The surface this binder covers has two parts: an exposed strand whose backbone can pair with another strand, and a neighbouring helix that mixes hydrophobic and charged side chains. They belong to a Pcc1-like subunit of the KEOPS complex from Stygiolobus.

Target sequence: MKISITLRIRTSQPNNVAKIVNVDNINIPRGMEIKVEPTDDDLIVIVSMNIEKPSDILTLKNTADEIIQQINLIEKTLNKVR

Starting minibinder, 68 residues: EKIVRKRVKLFEYPYKNGAIISASMEVEAKSEEEAEKKLKKKKEETKDELKELRKDLIERLKEFLKNN

Backbone model:
């Protein structure tokens, strides 16, 4: 079975945030896929994982937490420059 | 051979400023009936982990918006 997490957040810099997240080459656990899609005013992040055992859900959660923290740092950094 | 893929939304949490976090589960089966049975079974087997997933992700989203 597969579980997908979708995050949609508003940002003034969707393309720049997406580029930085994609370039960082996040360490991706086995069986996981991450998609980062900028729109006009939003960033959409989809984290998907094949779940073979219940603990895989914890792995998916931890990766999603790391991505949210990464985006927060990127937003702070980009806003601090201006 | 044909395979049925069925997806269900586990939760959706809209928050302020247009932010949304959601999760879905997808299974593969030989029929719609088997897919539905599999979804119910998988949800029950992982219900505690799914509850923690929802709780933690919502908390993380709130922290993100508080800091931004």
């Amino acid at each position: 079975m597969k579980i997908s997490i979708t995050l949609r957040i508003r940002t003034s810099q969707p393309n720049n945030v997406a580029k930085i997240v994609n370039v960082d080459n996040i360490n991706i656990p086995r069986g996981m896929e991450i998609k980062v899609e900028p729109t006009d005013d939003d960033l959409i992040v989809i984290v998907s994982m094949n779940i073979e055992k219940p603990s895989d859900i914890l792995t998916l959660k931890n990766t999603a937490d790391e991505i949210i923290q990464q985006i927060n740092l990127i937003e702070k950094t980009l806003n601090k420059v201006r | 051979e044909k395979i049925v893929r069925k997806r269900v939304k586990l939760f959706e949490y809209p928050y302020k400023n247009g932010a949304i976090i959601s999760a879905s589960m997808e299974v593969e089966a030989k029929s719609e009936e088997e897919a539905e049975k599999k979804l119910k079974k998988k949800k029950e087997e992982t219900k505690d982990e799914l509850k923690e997933l929802r709780k933690d992700l919502i908390e993380r989203l709130k922290e993100f918006l508080k800091n931004n």

The binder lays its second strand along the target's strand, while its helix rests mainly against the target's helix. All structures and effects on binding here are computed predictions, not measurements. Each mutant is made from the best design so far, called the template, and compared with it.

## Mutant 1: E26P and E45R

Following E26P and E45R, the complex is predicted to be far less stable. In the template, Glu26 on the binder's second strand makes a backbone hydrogen bond and a salt bridge with target Lys2, while helix residue Glu45 only grazes target Pro54. The mutant cannot be placed reliably on the target. Proline lacks a backbone NH, so disrupted strand pairing is a plausible cause.

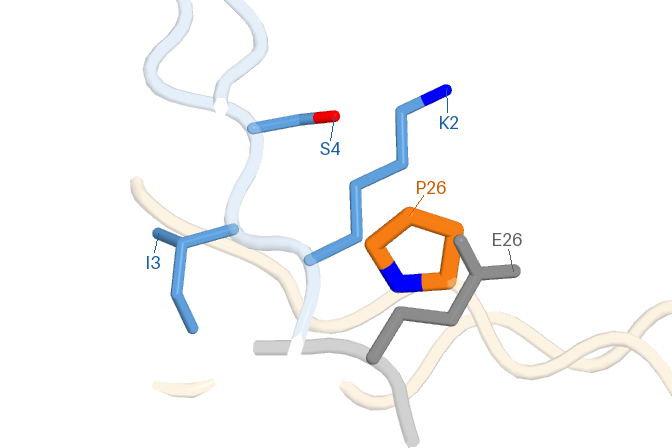
E26P beside target Lys2, Ile3 and Ser4, with the old side chain gray, the new one orange and the target's residues blue. The close-ups each come from a single predicted structure, whose polar contacts are dashed; the text goes by what most predictions agree on, which may be fewer bonds.

## Mutant 2: L53M and L61M

With L53M and L61M in its helix, the binder is expected to bind more tightly. Met53 keeps leucine's contacts with target Ile5, Ile57 and Lys61. Met61 settles against target Ile9, which Leu61 hardly reaches, and binder Leu57 adds contacts with target Lys61 and Ala64. Flexible methionine may fit this surface better, though neither replacement can be credited alone. Both enter the template.

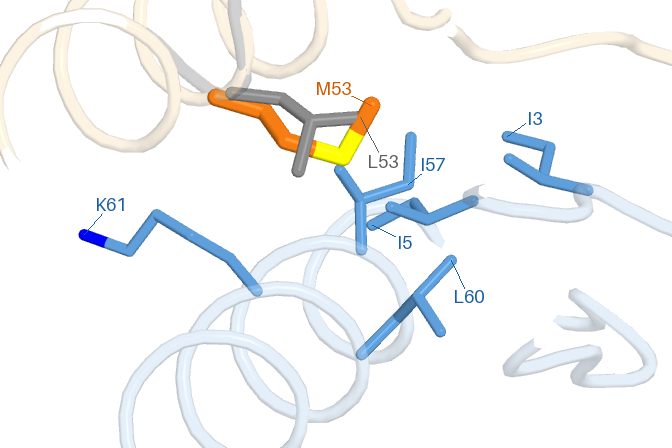
L53M among target Ile3, Ile5, Ile57, Leu60 and Lys61.

## Mutant 3: S22F and M53W

The replacements are S22F and M53W, and the predicted outcome is a steep decline. On the binder's strand, Phe22 keeps the backbone bond to target Thr6 and also leans against it. Trp53 reaches target Ile3 and Leu60 but leaves Ile57, and binder Ile21 and Leu57 lose target Ile5 and Lys61, respectively. The bulky indole may be crowding its neighbours out of place.

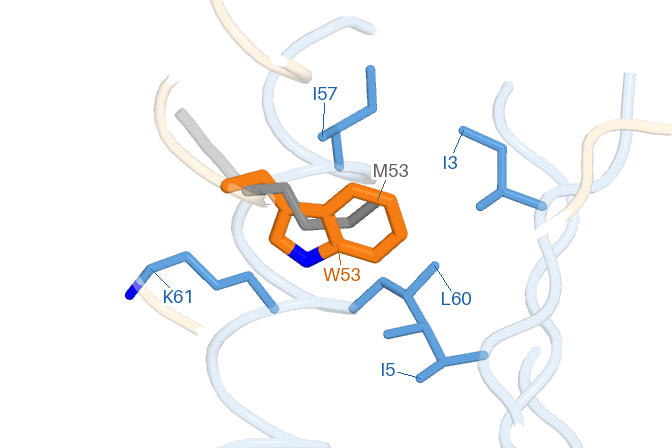
M53W with target Ile3, Ile5, Ile57, Leu60 and Lys61.

## Mutant 4: A23M and N67E

Under A23M and N67E, modelled binding is essentially unaffected. Met23 extends from the binder's strand to target Ile3 and Ile5, where alanine makes little contact, but binder Met25 loses Ile3. At the helix's end, Glu67 gains a hydrogen bond to target Asn72 and a salt bridge to Lys76. The new contacts bring no clear benefit, and the template stays.

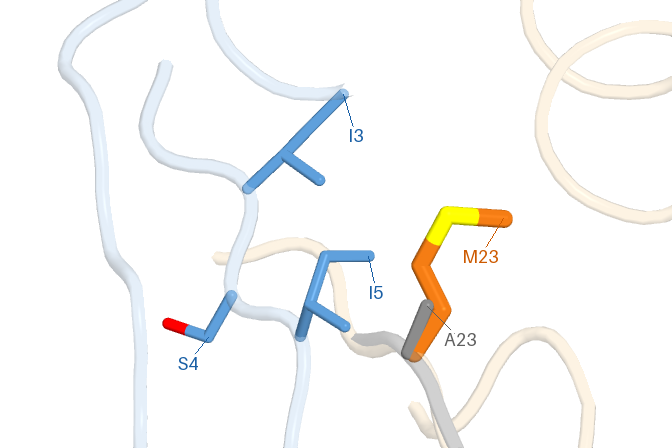
A23M opposite target Ile3, Ser4 and Ile5.

## Mutant 5: E49Y and N67D

Following E49Y and N67D, the complex is computed to be about equally stable. Tyr49 on the binder's helix keeps target Pro54 and Ile57 and adds Ser55 and Leu58. Asp67 bonds to target Asn72 and Lys76, as glutamate does. These sites may be too peripheral for extra contact to count, and neither replacement is kept.

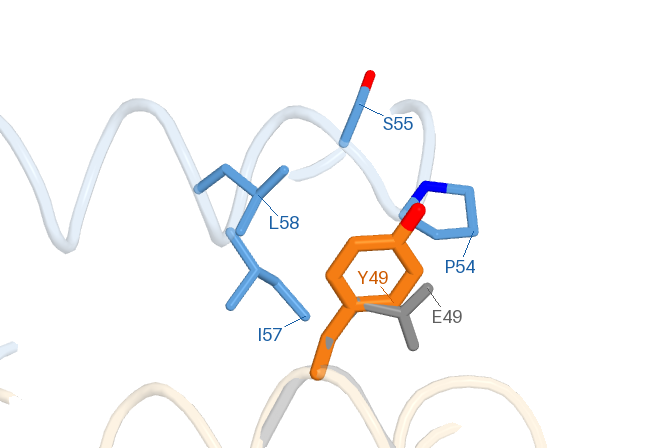
E49Y near target Pro54, Ser55, Ile57 and Leu58.

## Mutant 6: N17Y and A23M

After N17Y and A23M, the binder is predicted to bind less tightly. Loop residue Asn17 only skims target Arg10, whereas Tyr17 forms a backbone hydrogen bond with target Arg8. Met23 meets target Ile3. However, binder Glu49, Leu50 and Leu57 lose target Pro54, Ile57 and Lys61, respectively, suggesting that gains along the strand come at the helix's expense.

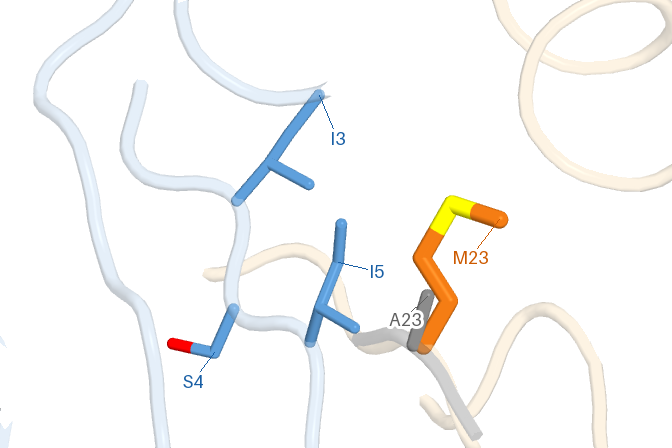
A23M alongside target Ile3, Ser4 and Ile5.

## Mutant 7: I20E and R60W

The binder receives I20E and R60W, and predicted binding declines. Strand residue Glu20 retains the backbone bond to target Arg8 but not isoleucine's packing against it. On the helix, Trp60 hydrogen-bonds to target Asp65 and touches Ile68 and Gln69, yet cannot reproduce arginine's salt bridge with Asp65. Binder Glu26 also loses its bridge to target Lys2. Lost charge pairing may contribute.

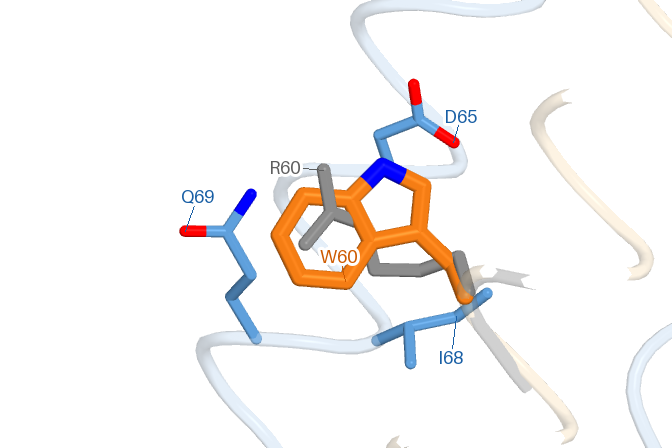
R60W next to target Asp65, Ile68 and Gln69.

## Mutant 8: N17E and I21F

Under N17E and I21F, computed binding is worse. Glu17, like asparagine, scarcely meets target Arg10. Binder Ile21 lies against target Ile5 and Leu7, but Phe21 keeps only Leu7, and binder Leu57 loses target Ala64. A rigid ring may fit poorly among these aliphatic side chains.

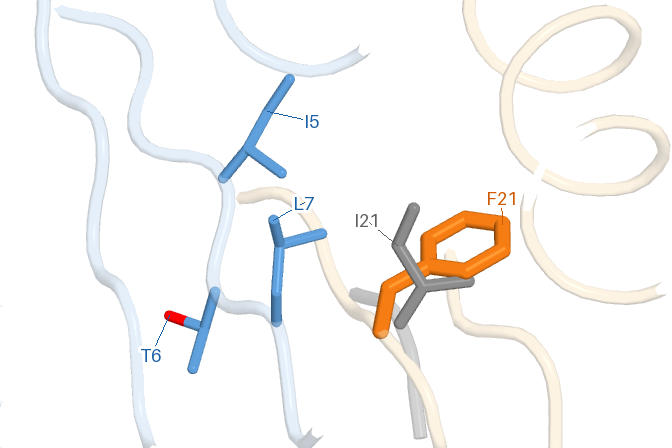
I21F facing target Ile5, Thr6 and Leu7.

## Mutant 9: E26P and R60P

Following E26P and R60P, the modelled complex is much less stable. No trustworthy arrangement of the chains emerges. The replacements remove the side chains that form salt bridges with target Lys2 and Asp65. They also put proline into both the binder's pairing strand and its helix, where it probably disturbs backbone hydrogen bonding.

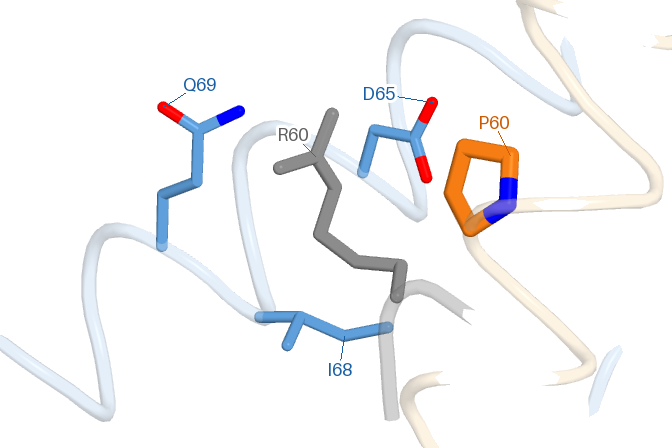
R60P laid onto the template's pose, near target Asp65, Ile68 and Gln69.

## Mutant 10: A19L and L57V

With A19L and L57V, the binder is expected to bind far less tightly. Strand residue Leu19 reaches target Ile9 better than alanine does. But whereas binder Leu57 touches target Ile5, Lys61, Ala64 and Asp65, Val57 makes no lasting contact. Binder Asp56 also ends up near the like-charged target Asp65. Valine seems too short here, and its branching is less suited to a helix.

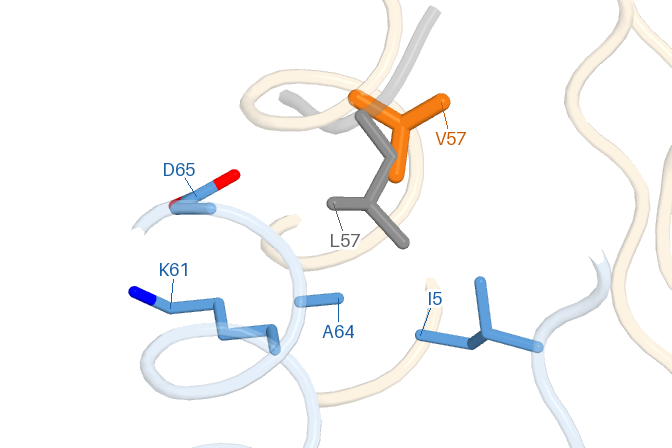
L57V with target Ile5, Lys61, Ala64 and Asp65.

## Mutant 11: M53H and R60Y

The helix takes M53H and R60Y, and the predicted result is a decline. His53 keeps target Ile57 and Lys61 but trades Ile5 for Leu58. Tyr60 hydrogen-bonds to target Gln69 and gives up the salt bridge to Asp65. The bridges to target Lys2 and Lys61 disappear too. Poorer hydrophobic packing and lost charge pairs could both be responsible.

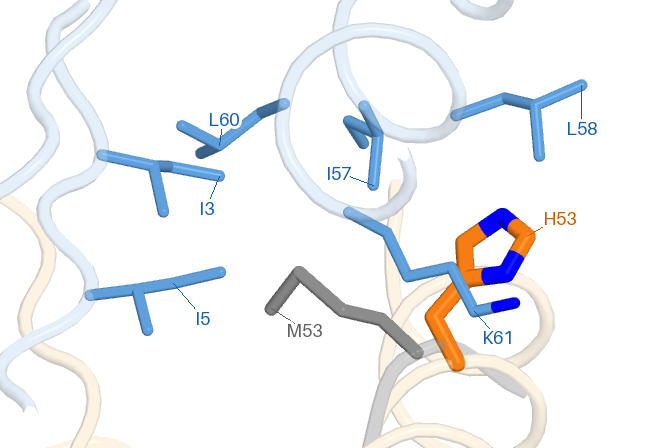
M53H among target Ile5, Ile57, Leu58 and Lys61.

## Mutant 12: N17Y and I21L

Under N17Y and I21L, predicted binding is about the same. Tyr17 finds no steady partner, and Leu21 only brushes target Ile5 and Leu7, which isoleucine sits against. Gains elsewhere may compensate, including a backbone bond between binder Gly18 and target Arg10. The template is unchanged.

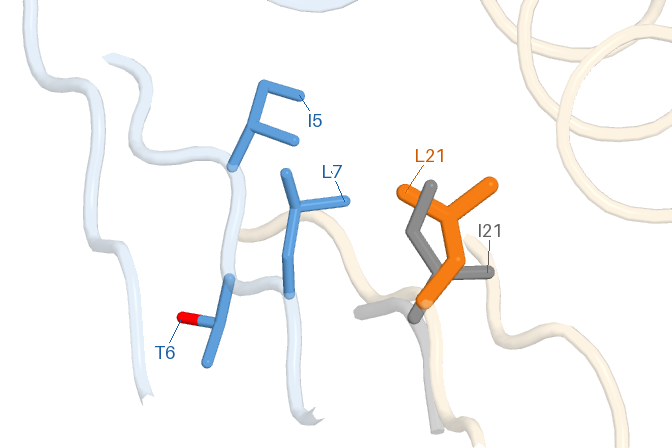
I21L beside target Ile5, Thr6 and Leu7.

## Mutant 13: M53Q and L57K

Following M53Q and L57K, the complex is predicted to be far less stable. Its geometry is too uncertain to read contacts from. In the template, both helix residues cover target Ile5, so a likely explanation is the cost of burying a polar amide and a positive charge against hydrophobic surface.

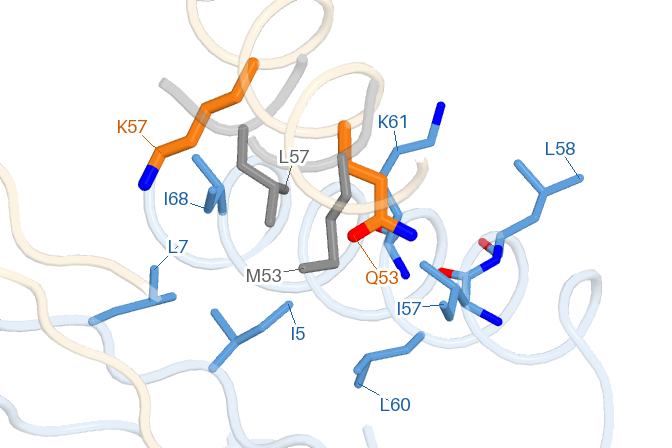
M53Q and L57K laid onto the template's pose, with target Ile5, Leu7, Ile57, Lys61 and Ile68.

## Mutant 14: K2N and L65V

After K2N and L65V, the binder is expected to bind more tightly. Binder position 2 lies in a loop and position 65 near the helix's end. Neither has a persistent contact with the target before or after, so the contacts do not explain the gain. Both replacements join the template.

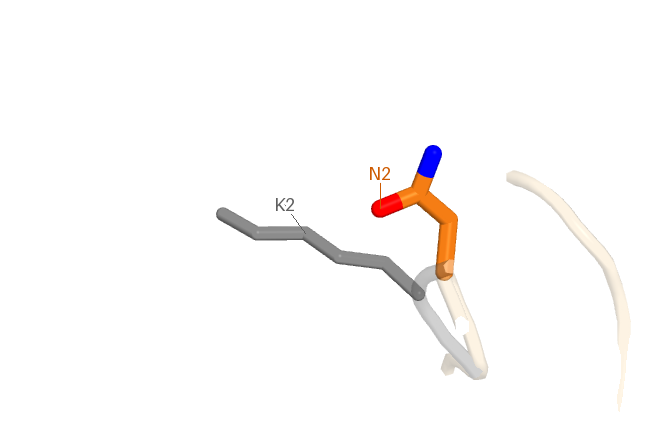
K2N, with no target residue close enough to be drawn.

## Mutant 15: E26F and D56G

The replacements are E26F and D56G, and the computed outcome is no real change. Binder Glu26 already lacks its salt bridge in this template, and Phe26 preserves the backbone bond to target Lys2 while resting against that residue. Gly56 forfeits aspartate's salt bridge to target Lys61. The effects may cancel or may both be small, and neither replacement is kept.

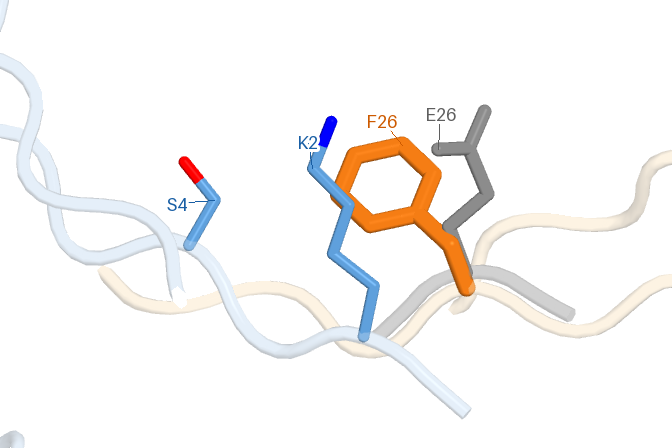
E26F near target Lys2 and Ser4.

## Mutant 16: A23M and L39Y

Under A23M and L39Y, modelled binding is largely unaffected. Met23 again reaches target Ile3 and Ile5, while binder helix position 39 has no consistent contact as either leucine or tyrosine. Filling the space beside Ala23 again brings no evident advantage, and the template stands.

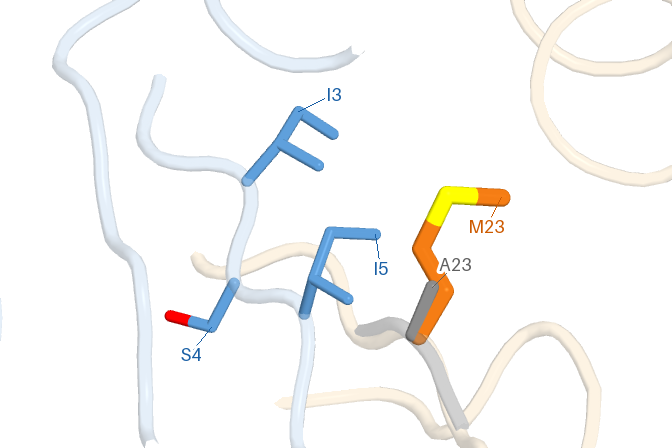
A23M with target Ile3, Ser4 and Ile5.

## What the target wants

The best design is mutant 14, which carries K2N, L53M, L61M and L65V and is predicted to bind better than the start.

Final sequence: ENIVRKRVKLFEYPYKNGAIISASMEVEAKSEEEAEKKLKKKKEETKDELKEMRKDLIERMKEFVKNN

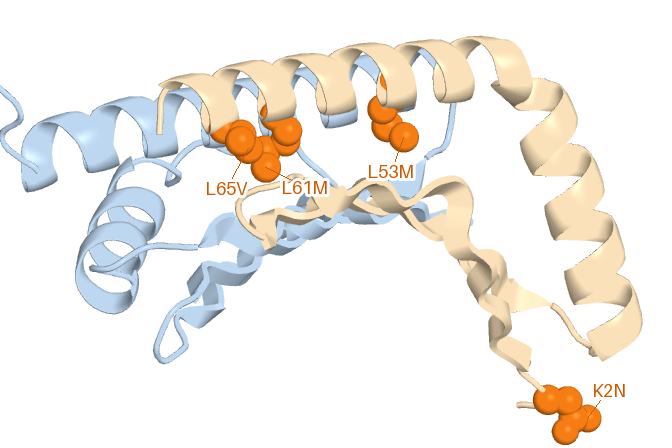
The whole final complex, with the target pale blue, the binder pale orange and side chains that differ from the start as orange spheres.

The predictions favor an unbroken strand pairing, with binder Ile20, Ser22, Ser24 and Glu26 bonded through the backbone to target Arg8, Thr6, Ser4 and Lys2. Beside it, binder Met25 covers target Met1 and Ile3, and an aliphatic residue at binder position 21 suits target Ile5 and Leu7.

On the binder's helix, they favor medium-sized hydrophobic side chains: Met53 and Leu57 over target Ile5, and Met61, which in the final model meets target Leu7 and Ile68. Binder Phe64, never varied, extends this packing to target Ile9 and Ile71. Arginine at binder position 60, opposite target Asp65, appears preferable to an aromatic ring. Extra contacts from binder positions 23, 49 and 67 bring no clear gain.

Because the replacements come in pairs, blame for any one is an inference. Still, the predictions argue against proline in the binder's pairing strand or helix, phenylalanine at 21, very bulky or polar residues at 53, and shorter or charged ones at 57.